Side-chain replacements in a minibinder against a gammaproteobacterial ATPase

The binder covered a mostly helical surface of an ATPase from Gammaproteobacteria, where a hydrophobic patch lay among charged side chains. Every structure here was modelled, and each effect on binding came from a calculation rather than an experiment.

Target sequence: MDIRTFGELIEWTRDLHKNLAECLGHCATRHEEERATALLEYLSSHESELARIVDEFEHQSASNTLETRVYDYLKHNPIKTHRTCDEPYAKQDFQGIYREVMDFHEQVMDLYRNLWEKAEIPEARELLGGLLDMEKNESMRLARQIGRMDDL

Starting binder, 94 residues: GRRRRRRRRRRIIIEKLRELRELDFQYKLKKLKLRKLKRRYKKLKKDSGDDEEKEKEIEELKEKIDKFSEENRDKVRDIIDEIKYIIEELKDED

The binder's first helix made nearly all the contacts, while its second reached target Leu152. Each variant was built on the baseline, the best design so far, and compared with it. Residues belong to the binder unless marked as the target's.

The first variant changed Arg18 to Ala, Phe25 to Tyr and Lys28 to Gly. Predicted affinity was far lower, and no reliable bound arrangement emerged. Arg18 and Lys28 had formed salt bridges with target Glu138 and Glu41, while Phe25 had occupied the hydrophobic patch around target Leu39, Tyr42 and Ile146. Any of these changes could have been responsible.

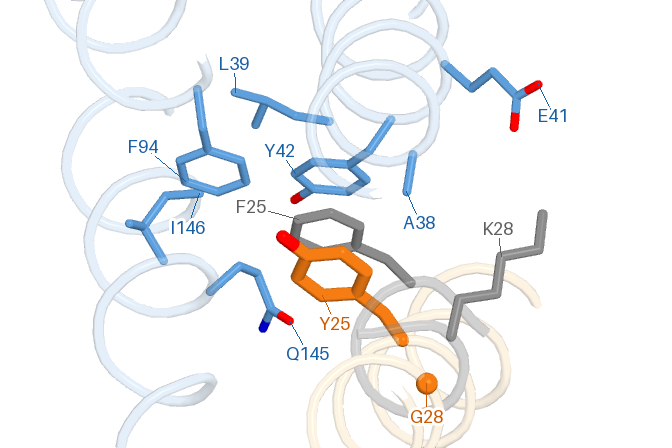
Phe25 to Tyr and Lys28 to Gly overlaid on the baseline pose near target Leu39, Glu41 and Tyr42, with old side chains gray, new ones orange and target residues blue. In every panel, a dashed line is a polar contact in that particular model; a bond that most other predictions lack is treated as absent in the text.

Replacing Arg9 with Leu, Arg18 with Leu and Ile65 with Phe left the prediction about level, so the baseline stayed. Leu18 lay against target His46 and Glu49. It gave up the Glu138 bridge but also removed a positive charge beside target Arg141, perhaps an even trade. Position 9 remained off the interface, and Phe65 still met target Leu152.

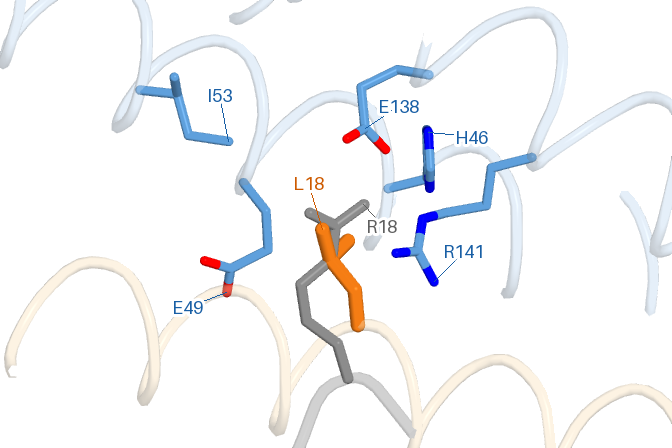
Arg18 to Leu among target His46, Glu49, Glu138 and Arg141.

Glu15 to Ala, Arg18 to Leu and Glu60 to Asp together ranked worse in the prediction. Leu18 sat as in the previous variant, and position 60 had no lasting contact. Suspicion therefore fell on Ala15, which could not keep the salt bridge to target Arg141.

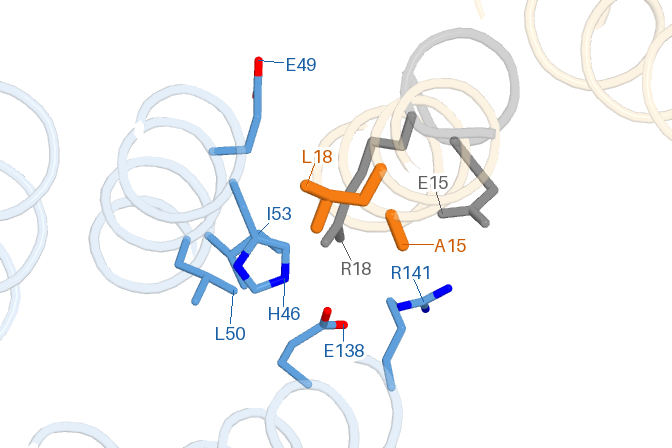
Arg18 to Leu and Glu15 to Ala near target Glu138 and Arg141.

With Arg11 to Thr, Phe25 to Tyr and Leu32 to Asp, the predicted loss was large and the binder's placement uncertain. Thr11 lacked the charge that had paired with target Glu56, Tyr25 brought a hydroxyl to the hydrophobic patch, and Asp32 put an acid where leucine had touched target Glu34.

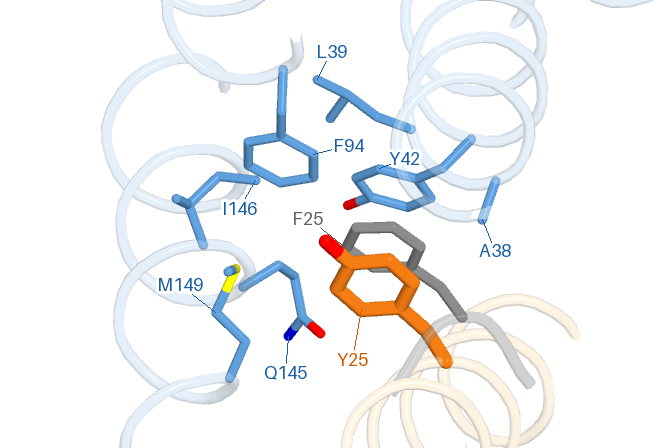
Phe25 to Tyr overlaid on the baseline pose near target Leu39, Tyr42 and Ile146.

Next came Glu15 to Asn, Arg21 to His and Gln26 to Arg. This variant fell far behind in the prediction, without a dependable model of the complex. The original residues had bridged to target Arg141 and hydrogen-bonded to target Ser45 and Gln145, respectively. Arg26 might also have been repelled by target Arg148.

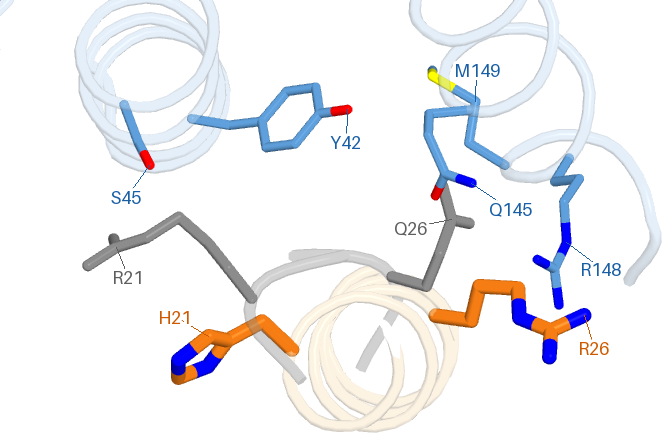
Arg21 to His and Gln26 to Arg overlaid on the baseline pose near target Ser45, Gln145 and Arg148.

Leu17 to Arg, Leu29 to Met and Leu32 to Ile gave a predicted gain and became the baseline. Leu17 had made no lasting contact, whereas Arg17 paired with target Glu49, despite nearby target Arg52. The longer, flexible Met29 kept target Arg35 and Met149 and also reached target Phe94. Ile32 retained leucine's partners. The binder shifted and lost the Glu15 bridge, so that bridge was evidently dispensable in this arrangement.

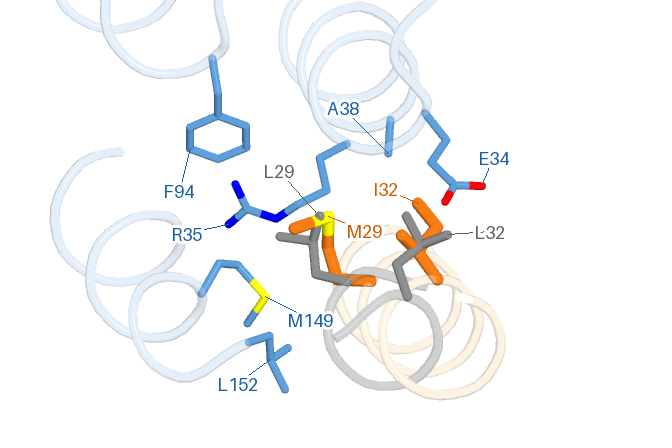
Leu29 to Met and Leu32 to Ile beside target Glu34, Arg35, Phe94 and Met149.

When Arg17 went to Phe, Gln26 to Glu and Arg35 to Phe, the modelled interaction became much weaker, with no trustworthy placement. Phenylalanines could not replace the salt bridges to target Glu49 and Glu34, and Glu26 put a charge where a neutral amide had hydrogen-bonded to target Gln145.

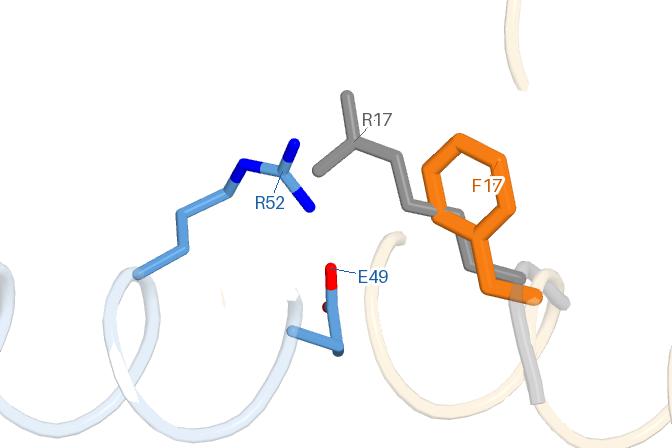
Arg17 to Phe overlaid on the baseline pose near target Glu49 and Arg52.

Ile14 to His, Glu19 to Asp and Lys38 to Ile raised predicted affinity, and all three were carried forward. His14 kept isoleucine's contact with target Ile53 and added a hydrogen bond to target Glu49, plausibly suiting a spot that was part nonpolar and part charged. Asp19 only grazed target Arg141, and position 38 stayed off the interface. Elsewhere, Glu22 regained contact with target Tyr42, and Phe25 with target Ile146.

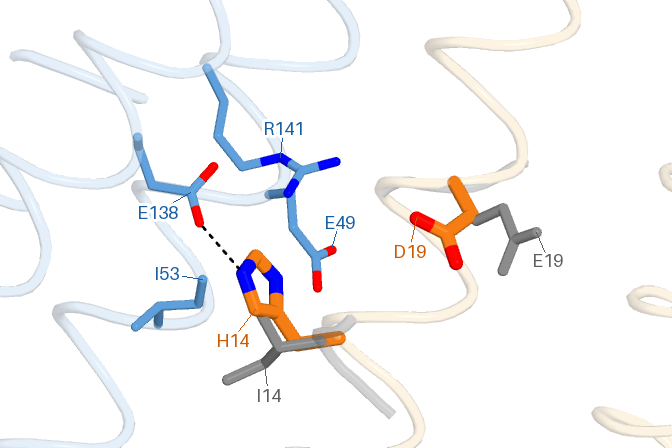
Ile14 to His and Glu19 to Asp near target Glu49, Ile53 and Arg141.

A variant carrying Arg10 to Met, Arg21 to Pro and Ile65 to Phe came out behind in the prediction. Arg21 had hydrogen-bonded to target His46 and bridged to target Glu138. Proline, which also tends to strain helices, kept only target Tyr42 and Ser45. Positions 10 and 65 made little or no contact, leaving Pro21 the likeliest cause.

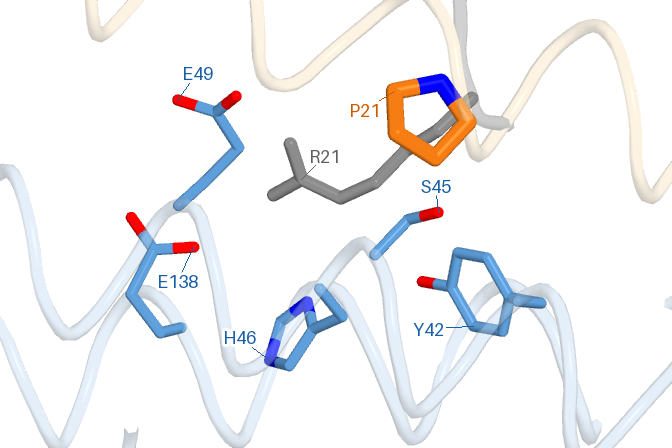
Arg21 to Pro facing target Tyr42, Ser45, His46 and Glu138.

Predicted affinity dropped sharply with Glu22 to Ala, Lys33 to Thr and Leu34 to Ala. Ala22 still touched target Gln145 but lost target Tyr42 and the bridge to target Arg141. The shorter Thr33 scarcely reached target Leu152, and position 34 had no partner. The bridges from Arg17 to target Glu49 and Arg21 to target Glu138 also disappeared, suggesting a wider disturbance.

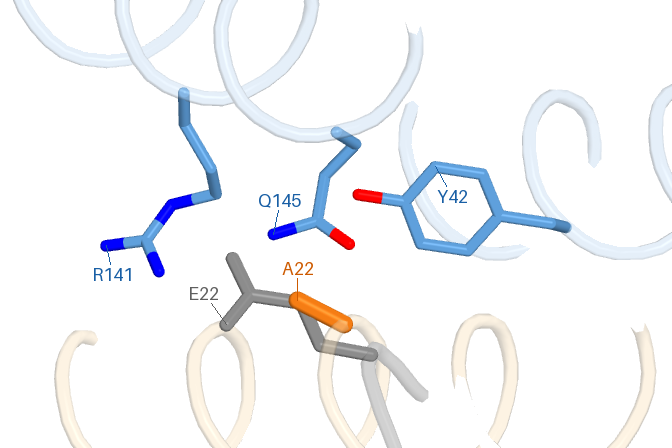
Glu22 to Ala near target Tyr42, Arg141 and Gln145.

Phe25 to Tyr, Lys33 to Asp and Arg35 to Ala produced a predicted loss. Tyr25 stayed on the patch but no longer touched target Leu39 or Ile146. Asp33 traded target Leu152 for a salt bridge with target Arg35, while Ala35 lost target Glu34. Every variant containing Tyr25 had fallen behind, consistent with an unwelcome hydroxyl, although it was never tested alone.

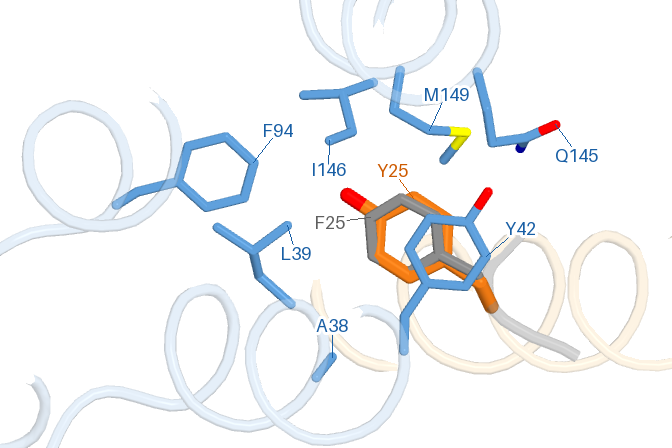
Phe25 to Tyr among target Ala38, Leu39, Tyr42 and Ile146.

The combination of Arg10 to Glu, Ile32 to Val and Arg35 to Lys weakened the modelled interaction. Val32 and Lys35 kept their predecessors' partners, so their contacts explained little. Glu10 placed a negative charge against target Glu56, a possible source of repulsion.

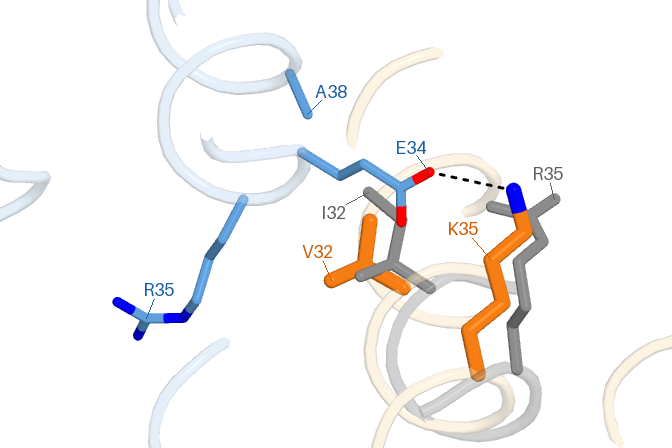
Ile32 to Val and Arg35 to Lys beside target Glu34 and Arg35.

Arg18 to Ile, Met29 to Glu and Phe68 to His ranked far worse in the prediction. Ile18 lost the bridge to target Glu138, and His68 lost target Leu152. Glu29 gained a salt bridge with target Arg35 but no longer reached target Phe94, and a carboxylate probably suited this largely nonpolar spot poorly.

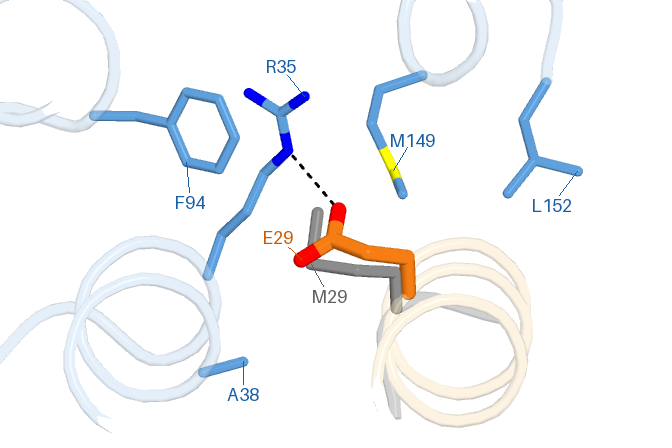
Met29 to Glu near target Arg35, Phe94 and Met149.

After Arg21 to Phe, Gln26 to Leu and Lys28 to Asp, predicted affinity was lower. Phe21 still lay along target Tyr42, Ser45 and Glu49 but could not make arginine's polar bonds. Leu26 lost the hydrogen bond to target Gln145, and Asp28 turned an attraction to target Glu41 into a meeting of like charges.

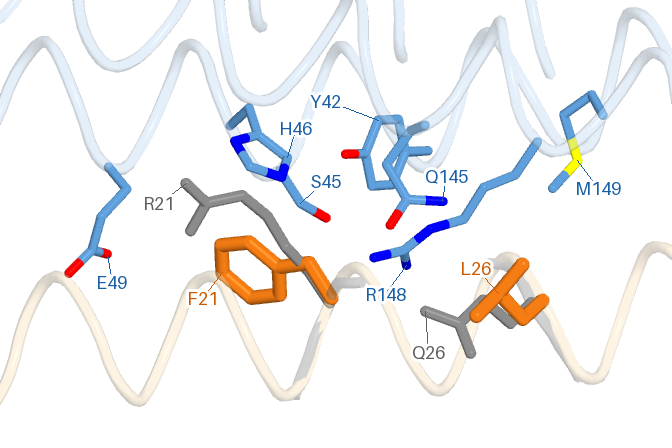
Arg21 to Phe and Gln26 to Leu near target Tyr42, Ser45 and Gln145.

Changing Arg17 to Gln, Arg21 to Tyr and Lys33 to Ala brought a large predicted loss. Gln17 and Ala33 made no lasting contacts. Tyr21 rested on target Tyr42, Ser45 and His46, but the bridges to target Glu49 and Glu138 were gone, and a restored one between Glu15 and target Arg141 apparently could not compensate.

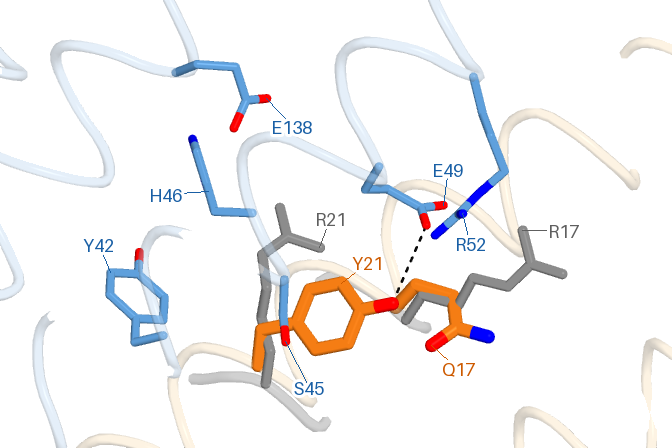
Arg21 to Tyr and Arg17 to Gln near target His46, Glu49 and Glu138.

Arg10 to Asn, Glu22 to Leu and Gln26 to Tyr came out far behind in the prediction. Like Ala22 earlier, Leu22 lost target Tyr42 and Arg141. Tyr26 reached target Met149 and Leu152 but gave up the hydrogen bond to target Gln145, while Asn10 stayed peripheral. Added hydrophobic bulk seemed a poor substitute for these polar bonds.

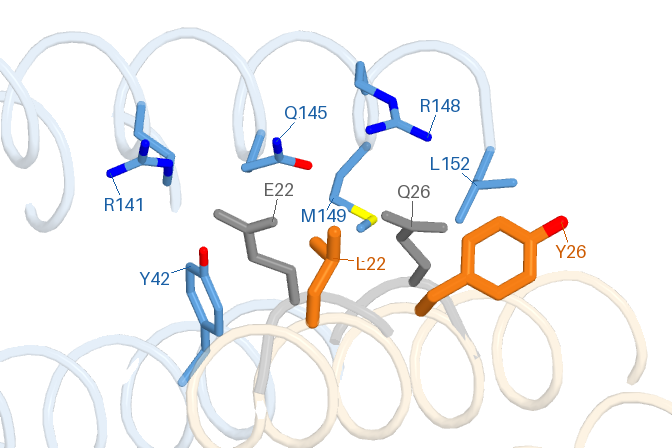
Glu22 to Leu and Gln26 to Tyr near target Arg141, Gln145 and Met149.

With Arg10 to Met, Asp19 to Tyr and Phe68 to Ile, the modelled interaction weakened. Met10 settled against target Glu56, and Tyr19 lost a faint contact with target Arg141. Ile68, like His68, missed target Leu152, suggesting that phenylalanine's reach was useful there.

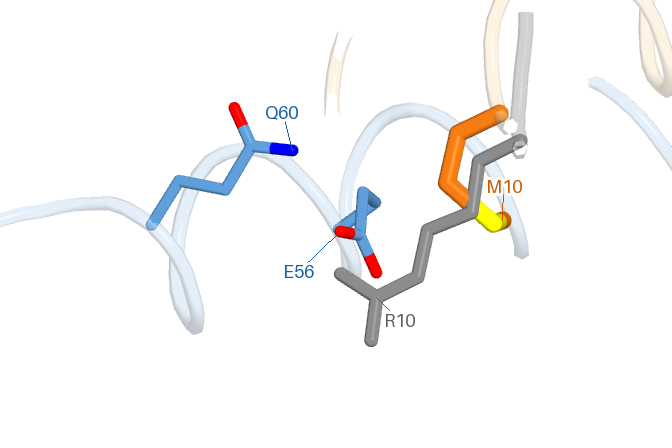
Arg10 to Met beside target Glu56 and Gln60.

The best design carried His14, Arg17, Asp19, Met29, Ile32 and Ile38. It ranked far better than the start in the prediction, and its interface was modelled with confidence.

Final sequence: GRRRRRRRRRRIIHEKRRDLRELDFQYKMKKIKLRKLIRRYKKLKKDSGDDEEKEKEIEELKEKIDKFSEENRDKVRDIIDEIKYIIEELKDED

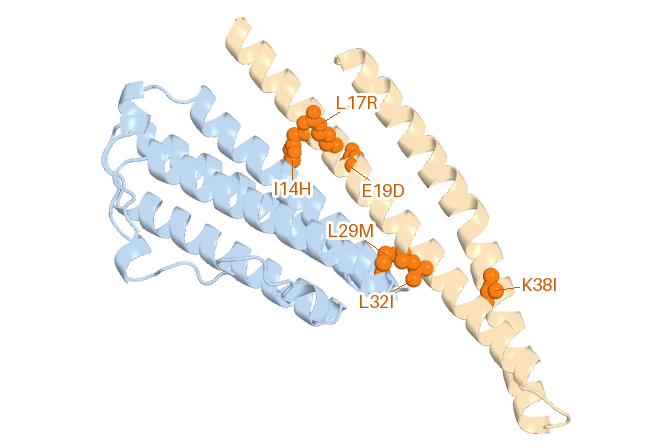
The final complex, with the target pale blue, the binder pale orange and side chains that differ from the start as orange spheres.

Because replacements came in groups, the preferences at single positions remained inferences. The predictions favored a nonpolar core, with Phe25 on target Ala38, Leu39, Tyr42, Ile146 and Met149, and Met29 reaching target Phe94. Ile32 lay alongside, while Lys33 and Phe68 covered target Leu152.

Around that core they favored matched polar partners: His14 and Arg17 for target Glu49, Arg21 for target His46 and Glu138, Glu22 for target Arg141, Gln26 for target Gln145, Lys28 for target Glu41, and Arg35 for target Glu34. Position 18 appeared more forgiving, at least in the starting design. The predictions argued against a hydroxyl at position 25, acids at 10, 28, 29 or 32, proline at 21, and nonpolar or aromatic substitutes for the polar residues at 17, 21, 22 and 26.